# Fitting a nanobody to a charged helical surface on an SCP2 domain

A protein surface that mixes charged side chains with small nonpolar ones poses a chemical problem. A binder gains by covering the nonpolar atoms, but it pays for every charge that it strips of water and leaves without a partner. The target here, an SCP2 domain-containing protein from Adineta ricciae, presents such a surface, and the binder is a nanobody (VHH). All structures and outcomes below come from a structure prediction model, so real binding may differ.

Target sequence: MPQEDLKAQVAFAEINKRAQAQPTLVKKVGAVIVFDITKGGNVQQSWTVDGKQGTIYEGKPKEGATAQVTITVDDDDFIQLATGQANAPALFAKGKLKVKGNVMLAQKLSTLFKEQSKL

Starting nanobody: QVQLVESGGGLVQAGGSLRLSCAASRRFFDYLNMAWFRQAPGKEREFVAKIEAKDGSTTYGDSVKGRFTISRDKGKNTVYLQMDSLKPEDTAVYYCAARLPPFGIDEVSDVAYWGQGTQVTVSS

A model of the two together, with the target as the first chain:
């Protein structure tokens, strides 16, 4: 059934494009992290950032991968995080970013959302 | 899906003015870095001007500084290119371009979304 795209879908497509240009970007995360993107409190779609294999894809973790962290966040909050208009600690403090699993590993997500030098 | 629709192109005499418009998808407008590029016959597509989503800051290509102004109207989800003191060398197809931050939008390879383009022809 066609629906309007989640903003997260556009953001992950652009992050994945950056990861293809810089193959180690995702591996710097070093952990398998799942994003559950919500609208109105209901999960609409998940994305997996596989920091061990260096891949990002739609859905739950594939063959042999187990999420070490699951992050639940609304689509509107996610786009603010991905575009640098909000940060993860601030969203977490406001209860807008819910983290299950190893919170310390979630801090490594900043490597995906920060501008990389192009000197 | 991000959609960009240009308008406002046409034929104008040297020294004249035109204003180009680019309407963007309402859902994404507030987050988009947006830019204008142009392509003259036989040349590569080149950067003209950009406006950044975060703070509205603007940057211009050297050949258009002082003559072109990029602006936006958030209420209309539209970016404008005001082109003054037009020269025959400004003749080109003008393309609206966009991408999400944090990366800039200074080169063709930076662009995630293109409009279809609008022709500007400046007669001598």
């Amino acid at each position: 059934m066609p629906q309007e795209d989640l903003k997260a879908q556009v953001a992950f497509a652009e992050i994945n494009k950056r990861a293809q240009a810089q193959p180690t970007l995702v591996k710097k995360v070093g952990a398998v992290i799942v994003f559950d993107i919500t609208k109105g409190g209901n999960v609409q779609q998940s994305w997996t950032v596989d920091g061990k294999q260096g891949t990002i894809y739609e859905g739950k973790p594939k063959e042999g991968a187990t999420a070490q962290v699951t992050i639940t966040v609304d689509d509107d909050d996610f786009i603010q995080l991905a575009t640098g208009q909000a940060n993860a600690p601030a969203l977490f403090a406001k209860g807008k970013l819910k983290v299950k699993g190893n919170v310390m590993l979630a801090q490594k997500l900043s490597t995906l959302f920060k501008e990389q030098s192009k000197l | 899906q991000v959609q960009l629709v240009e308008s406002g192109g046409g034929l104008v005499q040297a020294g004249g003015s035109l204003r180009l418009s680019c309407a963007a998808s309402r859902r994404f407008f507030d987050y988009l870095n947006m830019a204008w590029f142009r392509q003259a016959p036989g040349k590569e597509r080149e950067f003209v001007a950009k406006i950044e989503a975060k703070d509205g800051s603007t940057t211009y290509g050297d050949s258009v500084k002082g003559r072109f102004t990029i602006s936006r109207d958030k209420g209309k989800n539209t970016v404008y290119l005001q082109m003054d003191s037009l020269k025959p060398e400004d003749t080109a197809v003008y393309y609206c371009a966009a991408r999400l931050p944090p990366f800039g939008i200074d080169e063709v390879s930076d662009v995630a979304y293109w409009g279809q383009g609008t022709q500007v022809t400046v007669s001598s």

Residues are numbered sequentially along each chain, without an antibody numbering scheme. At the start, the nanobody engages through its CDR1 and CDR3 loops. In CDR1, Phe28 and Tyr31 lie around the target's Lys7. In CDR3, Leu100 covers the target's Val10, Ala11, Glu14 and Thr83, while the binder's Arg99 forms a salt bridge with that glutamate. Each step mutates the best design so far, called the reference, and is compared with it.

## CDR1 and CDR3 around the target's Thr83

Step 1 combines Y31R, P101L and S109P, and it ranks far lower than the starting design. In the reference, Tyr31 rests against the target's Lys7, Ile79 and Gln85, Pro101 meets the target's Thr83, and Ser109 in CDR3 has no lasting contact. The variant cannot be placed reliably on the target. Trading an aromatic ring for a positive charge beside a lysine is a plausible cause, although any of the mutations could contribute.

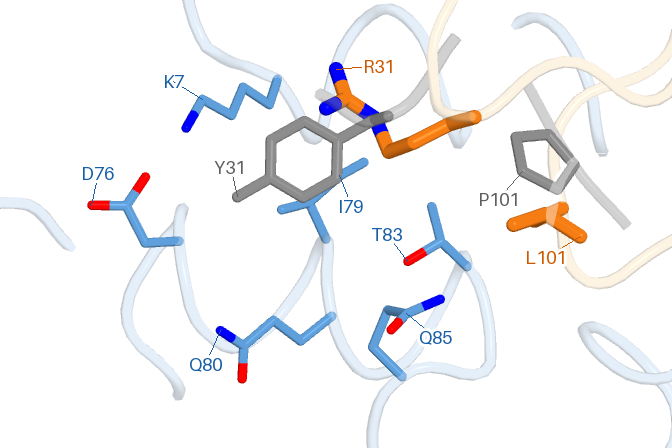
Y31R and P101L near the target's Lys7, Ile79, Thr83 and Gln85, with old side chains in gray, new ones in orange and target residues in blue. Here and below, any dashes link polar atoms that lie close in one sampled model; some don't hold up in repeat predictions, and the text doesn't count them.

In step 2, P102K is inferior by the score. Pro102 of CDR3 lies against the target's Lys114 and Glu115, and with lysine there the model finds no convincing binding mode. The new charge may be repelled by the target's lysine, or the loop may miss the backbone restraint that proline supplies.

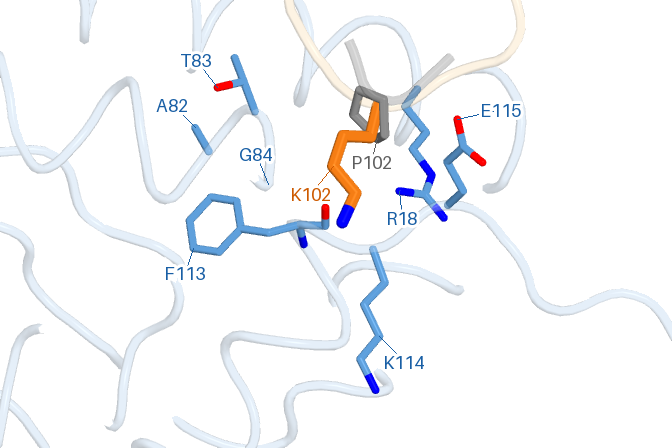
P102K among the target's Arg18, Thr83, Lys114 and Glu115.

## CDR3 beside the target's Glu14 and Arg18

Step 3, A112P, ranks lower. Ala112, near the end of CDR3, only grazes the target's Glu14, and the proline variant has no dependable placement. With so little contact to lose, a backbone effect seems likely, since proline lacks an amide hydrogen and restricts the shapes a loop can take.

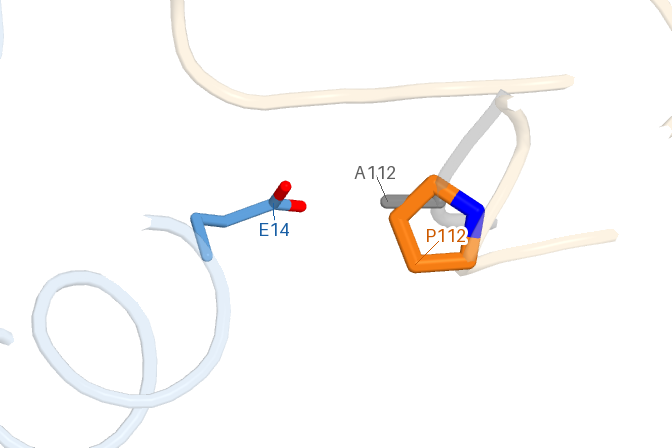
A112P beside the target's Glu14.

Step 4 makes F103L, which is superior by the score and becomes the reference. Phe103 of CDR3 leans on the target's Arg18, while leucine keeps that contact and also reaches the target's Gln116. Elsewhere, the binder's Tyr113 settles against the target's Glu14. A smaller, more flexible side chain may fit between these long polar residues better than a flat ring does.

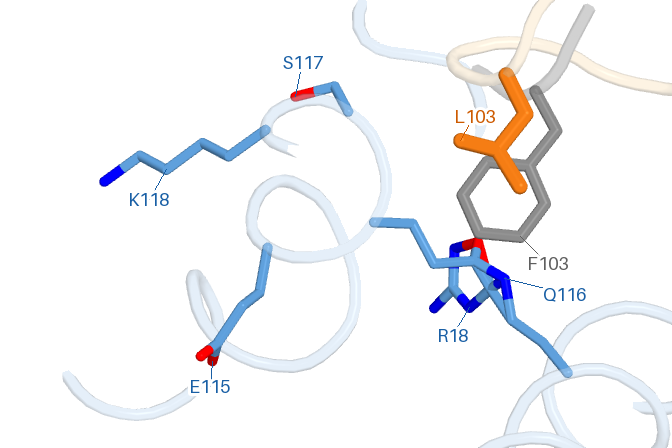
F103L with the target's Arg18 and the stretch from Glu115 to Lys118.

## Along the target's helix from Lys7 to Glu14

With F28W, step 5 ranks far lower. Phe28 in CDR1 covers the target's Lys7 and Val10, whereas the tryptophan variant yields no trustworthy complex. Valine and the hydrocarbon stem of lysine offer only a small nonpolar patch, and the larger indole may not fit it.

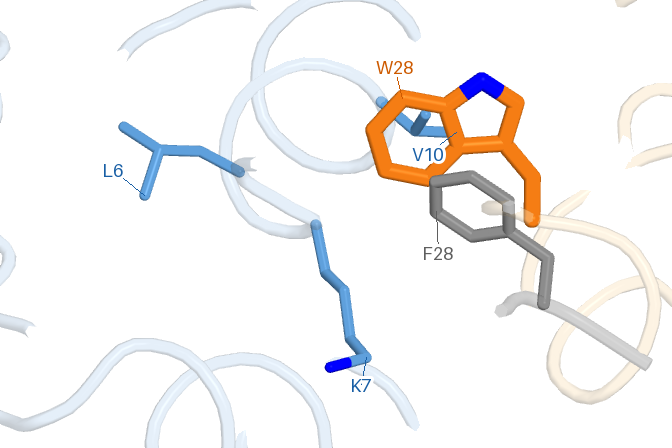
F28W next to the target's Leu6, Lys7 and Val10.

Step 6 introduces R99I and is far inferior by the score. In this reference, Arg99 of CDR3 merely brushes the target's Glu14, yet isoleucine leaves the binder's position uncertain. The contacts do not explain so large a loss. Arginine might support the loop's shape or provide a longer-range attraction.

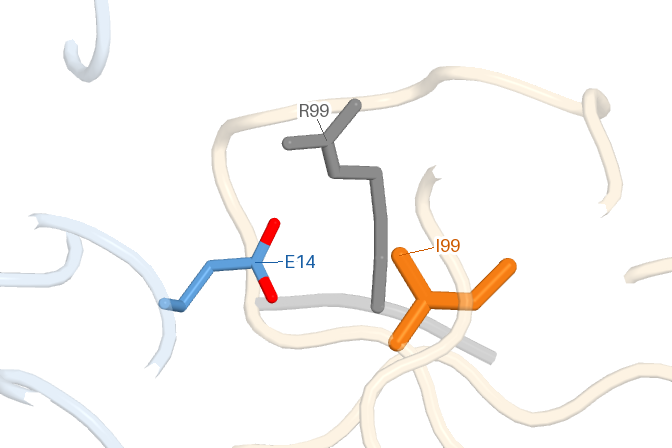
R99I near the target's Glu14.

F28Y, in step 7, ranks lower than the reference. Tyrosine touches the target's Lys7 and Val10 just as phenylalanine does, so the contacts give no clear reason. The added hydroxyl may crowd the patch, or lose water without gaining a hydrogen bond.

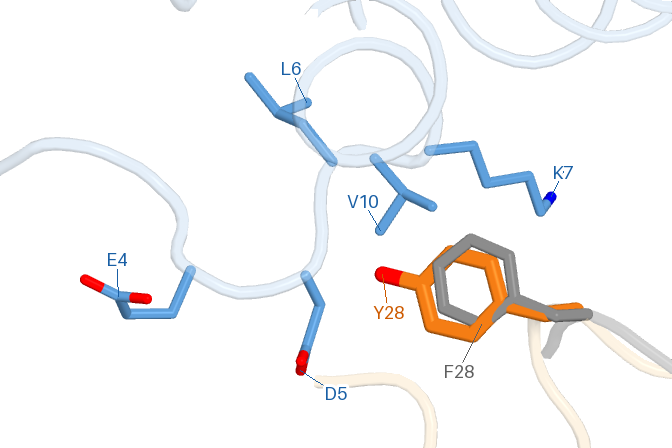
F28Y with the target's Glu4, Asp5, Lys7 and Val10.

## Both loops and the target's Ile79 to Gln85 segment

Step 8 brings together F28L, P101G and L103I, and the result ranks far higher. Leu28 keeps the phenylalanine's contacts with the target's Lys7 and Val10. Gly101 only skims the target's Ala82 and Thr83, where proline sat against Thr83, and Ile103 meets the target's Ser117 in place of Arg18 and Gln116.

Unchanged residues gain contacts too: Tyr31 adds the target's Gln80 and Thr83, and Leu100 adds the target's Ile79. Smaller side chains and a more flexible CDR3 may let both loops sit closer, though this step cannot assign the credit. All three mutations are carried forward in the new reference.

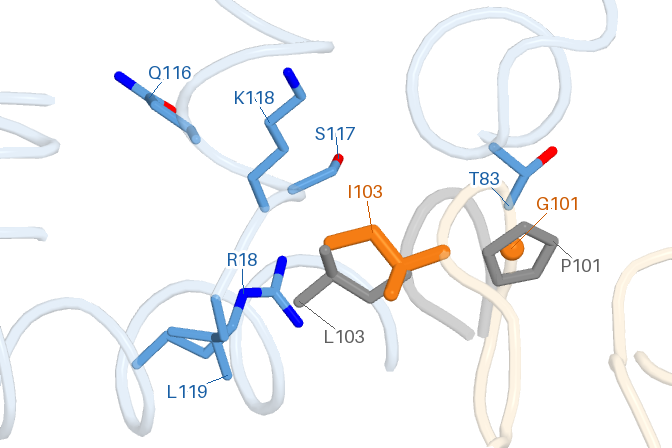
L103I and P101G with the target's Arg18, Thr83, Gln116 and Ser117.

Step 9, P102D, is inferior by the score. Pro102 now rests on the target's Thr83, and aspartate touches both Thr83 and Gly84. Over in CDR1, however, Arg27 loses its contact with the target's Asp5, including a hydrogen bond to that backbone, and Tyr31 loses the target's Gln80. The carboxylate finds no charged partner, and replacing proline appears to disturb the seating of the other loop.

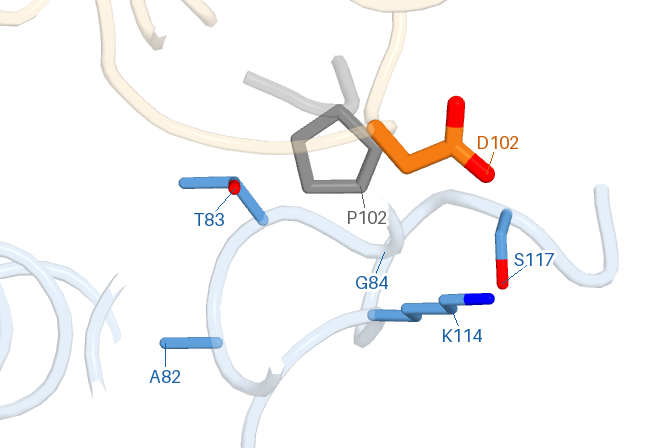
P102D near the target's Ala82, Thr83, Gly84 and Lys114.

Y31K, A53S and Y113E make up step 10, which ranks far lower. In the reference, Tyr31 spans the target's Lys7, Ile79, Gln80, Thr83 and Gln85. Ala53 in CDR2 is just within reach of that Gln85, and the binder's Tyr113 hydrogen-bonds to the target's Glu14. No reliable complex emerges for the variant. It would put lysine near lysine and glutamate near glutamate while removing both rings, so several causes are possible.

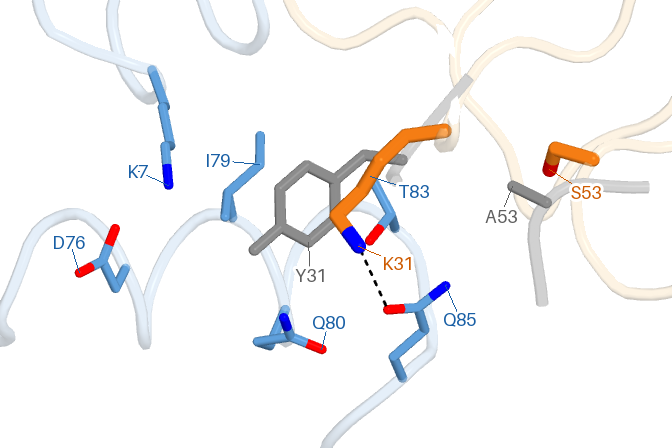
Y31K and A53S facing the target's Lys7, Ile79, Gln80 and Gln85.

Step 11 tests Y31D alone, and the design is far inferior by the score. Tyrosine's broad contact across the target's Lys7 and the Ile79 region gives way to an unresolved placement. Aspartate could in principle pair with the lysine, but it is too short and polar to cover the same surface. This single mutation suggests that the tyrosine itself matters, which also fits the losses in the variants carrying arginine or lysine here.

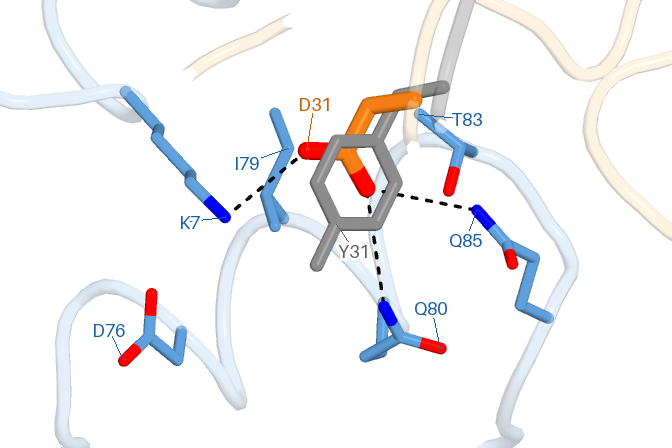
Y31D among the target's Lys7, Asp76, Ile79, Gln80, Thr83 and Gln85.

## The CDR3 tip, CDR2 and the rim of the site

In step 12, I103L ranks about level with the reference, which keeps its isoleucine. Leucine exchanges contact with the target's Ser117 for Arg18 and Gln116. Either aliphatic shape seems acceptable at this edge, so L103I is unlikely to account for the gain in step 8.

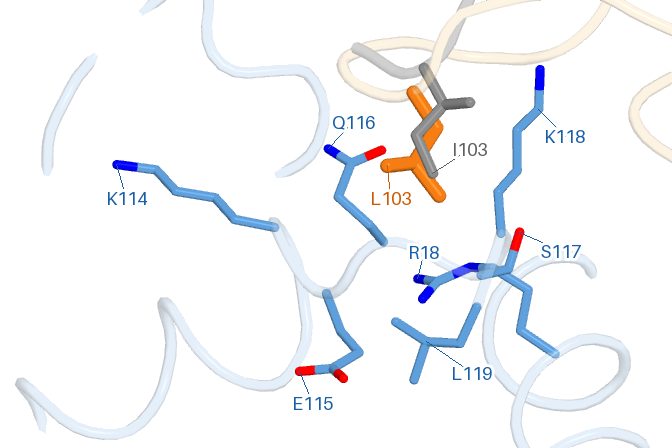
I103L beside the target's Arg18, Gln116 and Ser117.

Step 13 applies K54T, G101K and P102L and ranks far lower. Lys54 in CDR2 hydrogen-bonds to the backbone of the target's Gly84, whereas threonine lies against Gln85. Lys101, like glycine, makes only glancing contact with the target's Ala82 and Thr83, and Leu102 meets Ala82 where proline met Thr83.

The whole binder shifts. Ile103 gains a backbone hydrogen bond with the target's Ala82 and contacts with its Gly84 and Phe113, but Leu100 comes away from the target's Thr83. New contacts at the rim apparently need not make up for a disturbed centre.

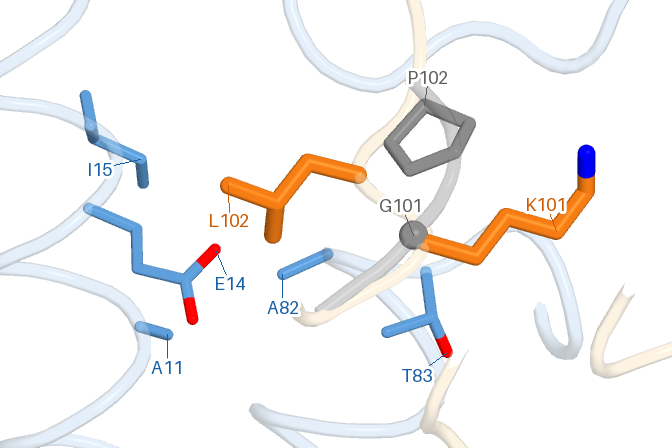
P102L and G101K near the target's Glu14, Ala82 and Thr83, with the old binder laid onto the new pose.

The combination of R27Q, A53P and G101F in step 14 is far inferior by the score. Arg27 hydrogen-bonds to the backbone of the target's Glu4 and Asp5, while glutamine only brushes that region. Position 53 stays marginal to the target's Gln85. Phe101 makes new contact with the target's Ala11, Glu14 and Ile15 and presses on Ala82, and the binder's Arg99 regains its salt bridge.

Meanwhile, Tyr31 loses the target's Thr83, Lys54 loses its bond to the target's Gly84, and Leu100 no longer lies against the target's Glu14. The ring may act as a wedge where glycine leaves room, but its effect cannot be separated from those of the other mutations.

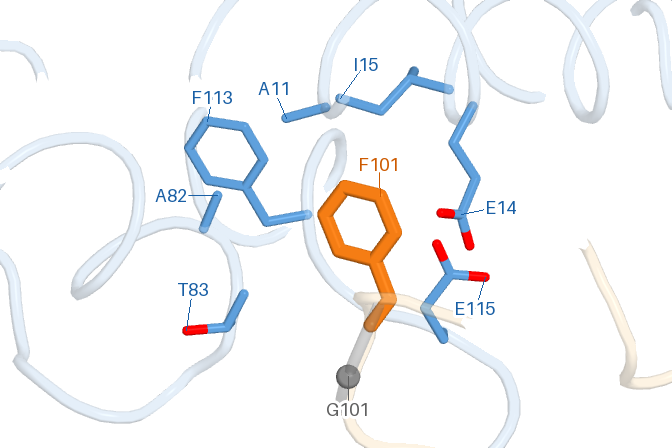
G101F with the target's Ala11, Glu14, Ile15 and Ala82.

## The centre of the site and its flanks

Step 15 changes CDR3 with R99I, L100Y and P102L, and it ranks far lower. In the reference, Leu100 bridges the target's helices, touching Val10, Ala11, Glu14, Ile79 and Thr83, and its backbone hydrogen-bonds to Glu14. Arg99 sits near the like-charged Arg18 of the target, and Pro102 lies on the target's Thr83. The model cannot settle on a placement for the variant. Tyrosine may be too large for leucine's space, but R99I has already caused a large drop alone, so that remains a guess.

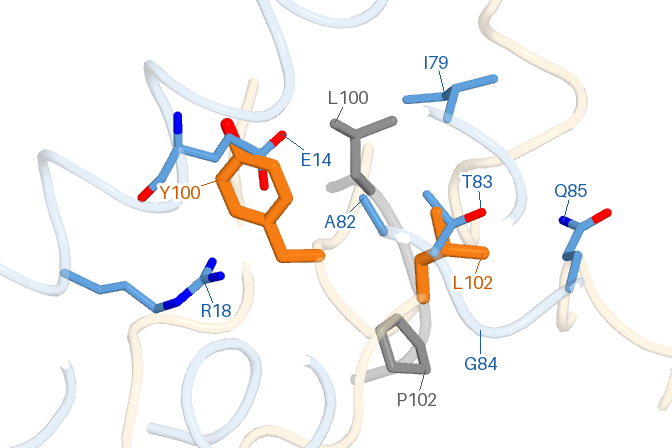
L100Y and P102L near the target's Glu14, Arg18, Ile79 and Thr83, with the variant laid onto the earlier design's pose.

Step 16, with L28F, K54S and I103L, is roughly equal by the score, and the reference stays. Phe28 covers the target's Lys7 and Val10 as leucine does, Ser54 gives up the bond to the target's Gly84, and Leu103 moves from the target's Ser117 to Arg18 and Glu115. Pro102 gains the target's Lys114, while Tyr31 and Leu100 lose the target's Lys7 and Ile79, respectively.

The Lys54 hydrogen bond therefore looks dispensable in this setting. Of the mutations from step 8, this variant retains only Gly101. That hints at the glycine's importance, although the accompanying K54S prevents a clean test.

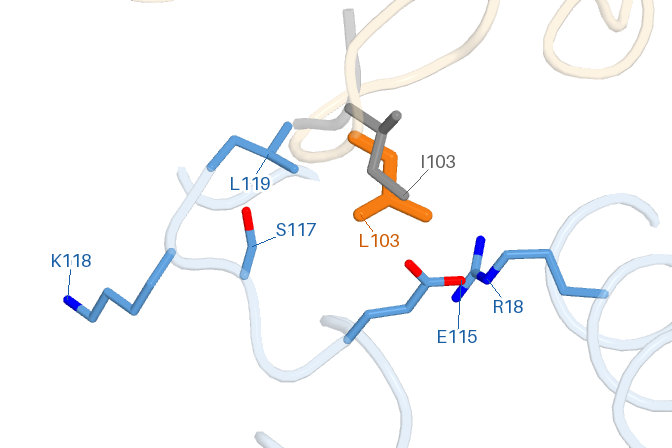
I103L with the target's Arg18, Glu115 and Ser117.

Y31S, R99T and Y113K, in step 17, rank far lower together. The variant has no credible placement, so any explanation rests on the reference. Serine could hardly span Tyr31's patch between the target's Lys7 and Gln85, and lysine replaces the Tyr113 ring that lies on and bonds to the target's Glu14. Threonine at position 99 removes a like charge near the target's Arg18, and Lys113 might pair with the glutamate, but these apparent electrostatic benefits do not rescue the combination.

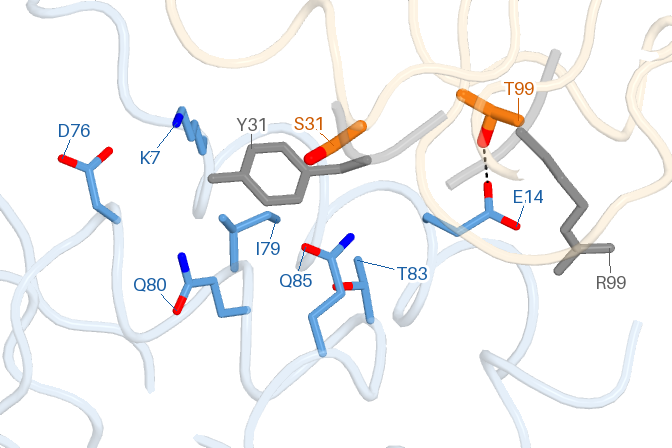
Y31S and R99T with the target's Lys7, Glu14, Ile79, Thr83 and Gln85.

## The interface as a whole

The best design is the one from step 8, which differs from the start by F28L, P101G and F103I. It ranks far higher than the starting nanobody, and its interface is predicted with confidence.

Final nanobody: QVQLVESGGGLVQAGGSLRLSCAASRRLFDYLNMAWFRQAPGKEREFVAKIEAKDGSTTYGDSVKGRFTISRDKGKNTVYLQMDSLKPEDTAVYYCAARLGPIGIDEVSDVAYWGQGTQVTVSS

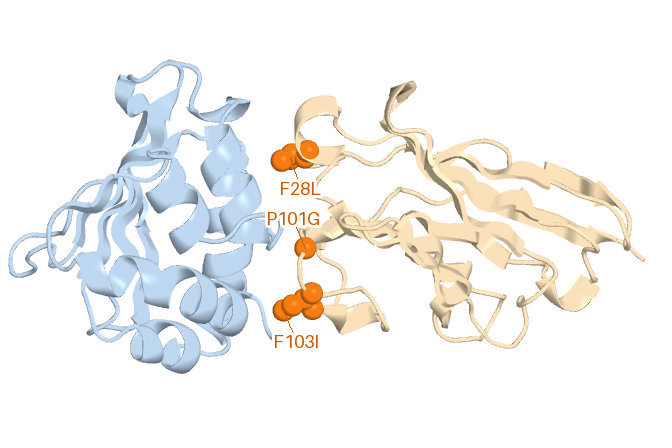
The whole final complex, with the target in pale blue, the binder in pale orange and side chains that differ from the start as orange spheres.

The predictions favor a binder built around Tyr31 and Leu100, an aromatic ring and an aliphatic side chain that both reach the target's Ile79 and Thr83. Around them, Arg27 bonds to the backbone of the target's Glu4 and Asp5, the backbone of Asp30 bonds to the target's Gln85, and Tyr113 engages the target's Glu14. Of these binder residues, only Tyr31 is tested alone, so the case for the others rests mainly on modelled contacts.

Nearby, the predictions prefer modest side chains: leucine or phenylalanine at binder position 28, glycine at 101, proline at 102, and leucine or isoleucine at 103. They also favor keeping Arg99, despite its sparse contacts. They disfavor tryptophan or tyrosine at 28, charge at 31 or 102, proline at 112 and, on the weaker evidence of combined mutations, bulk at 101. On this charged surface, better predicted binding seems to come from letting the loops seat closely over the nonpolar centre, while every step that introduces a new charged side chain ranks lower.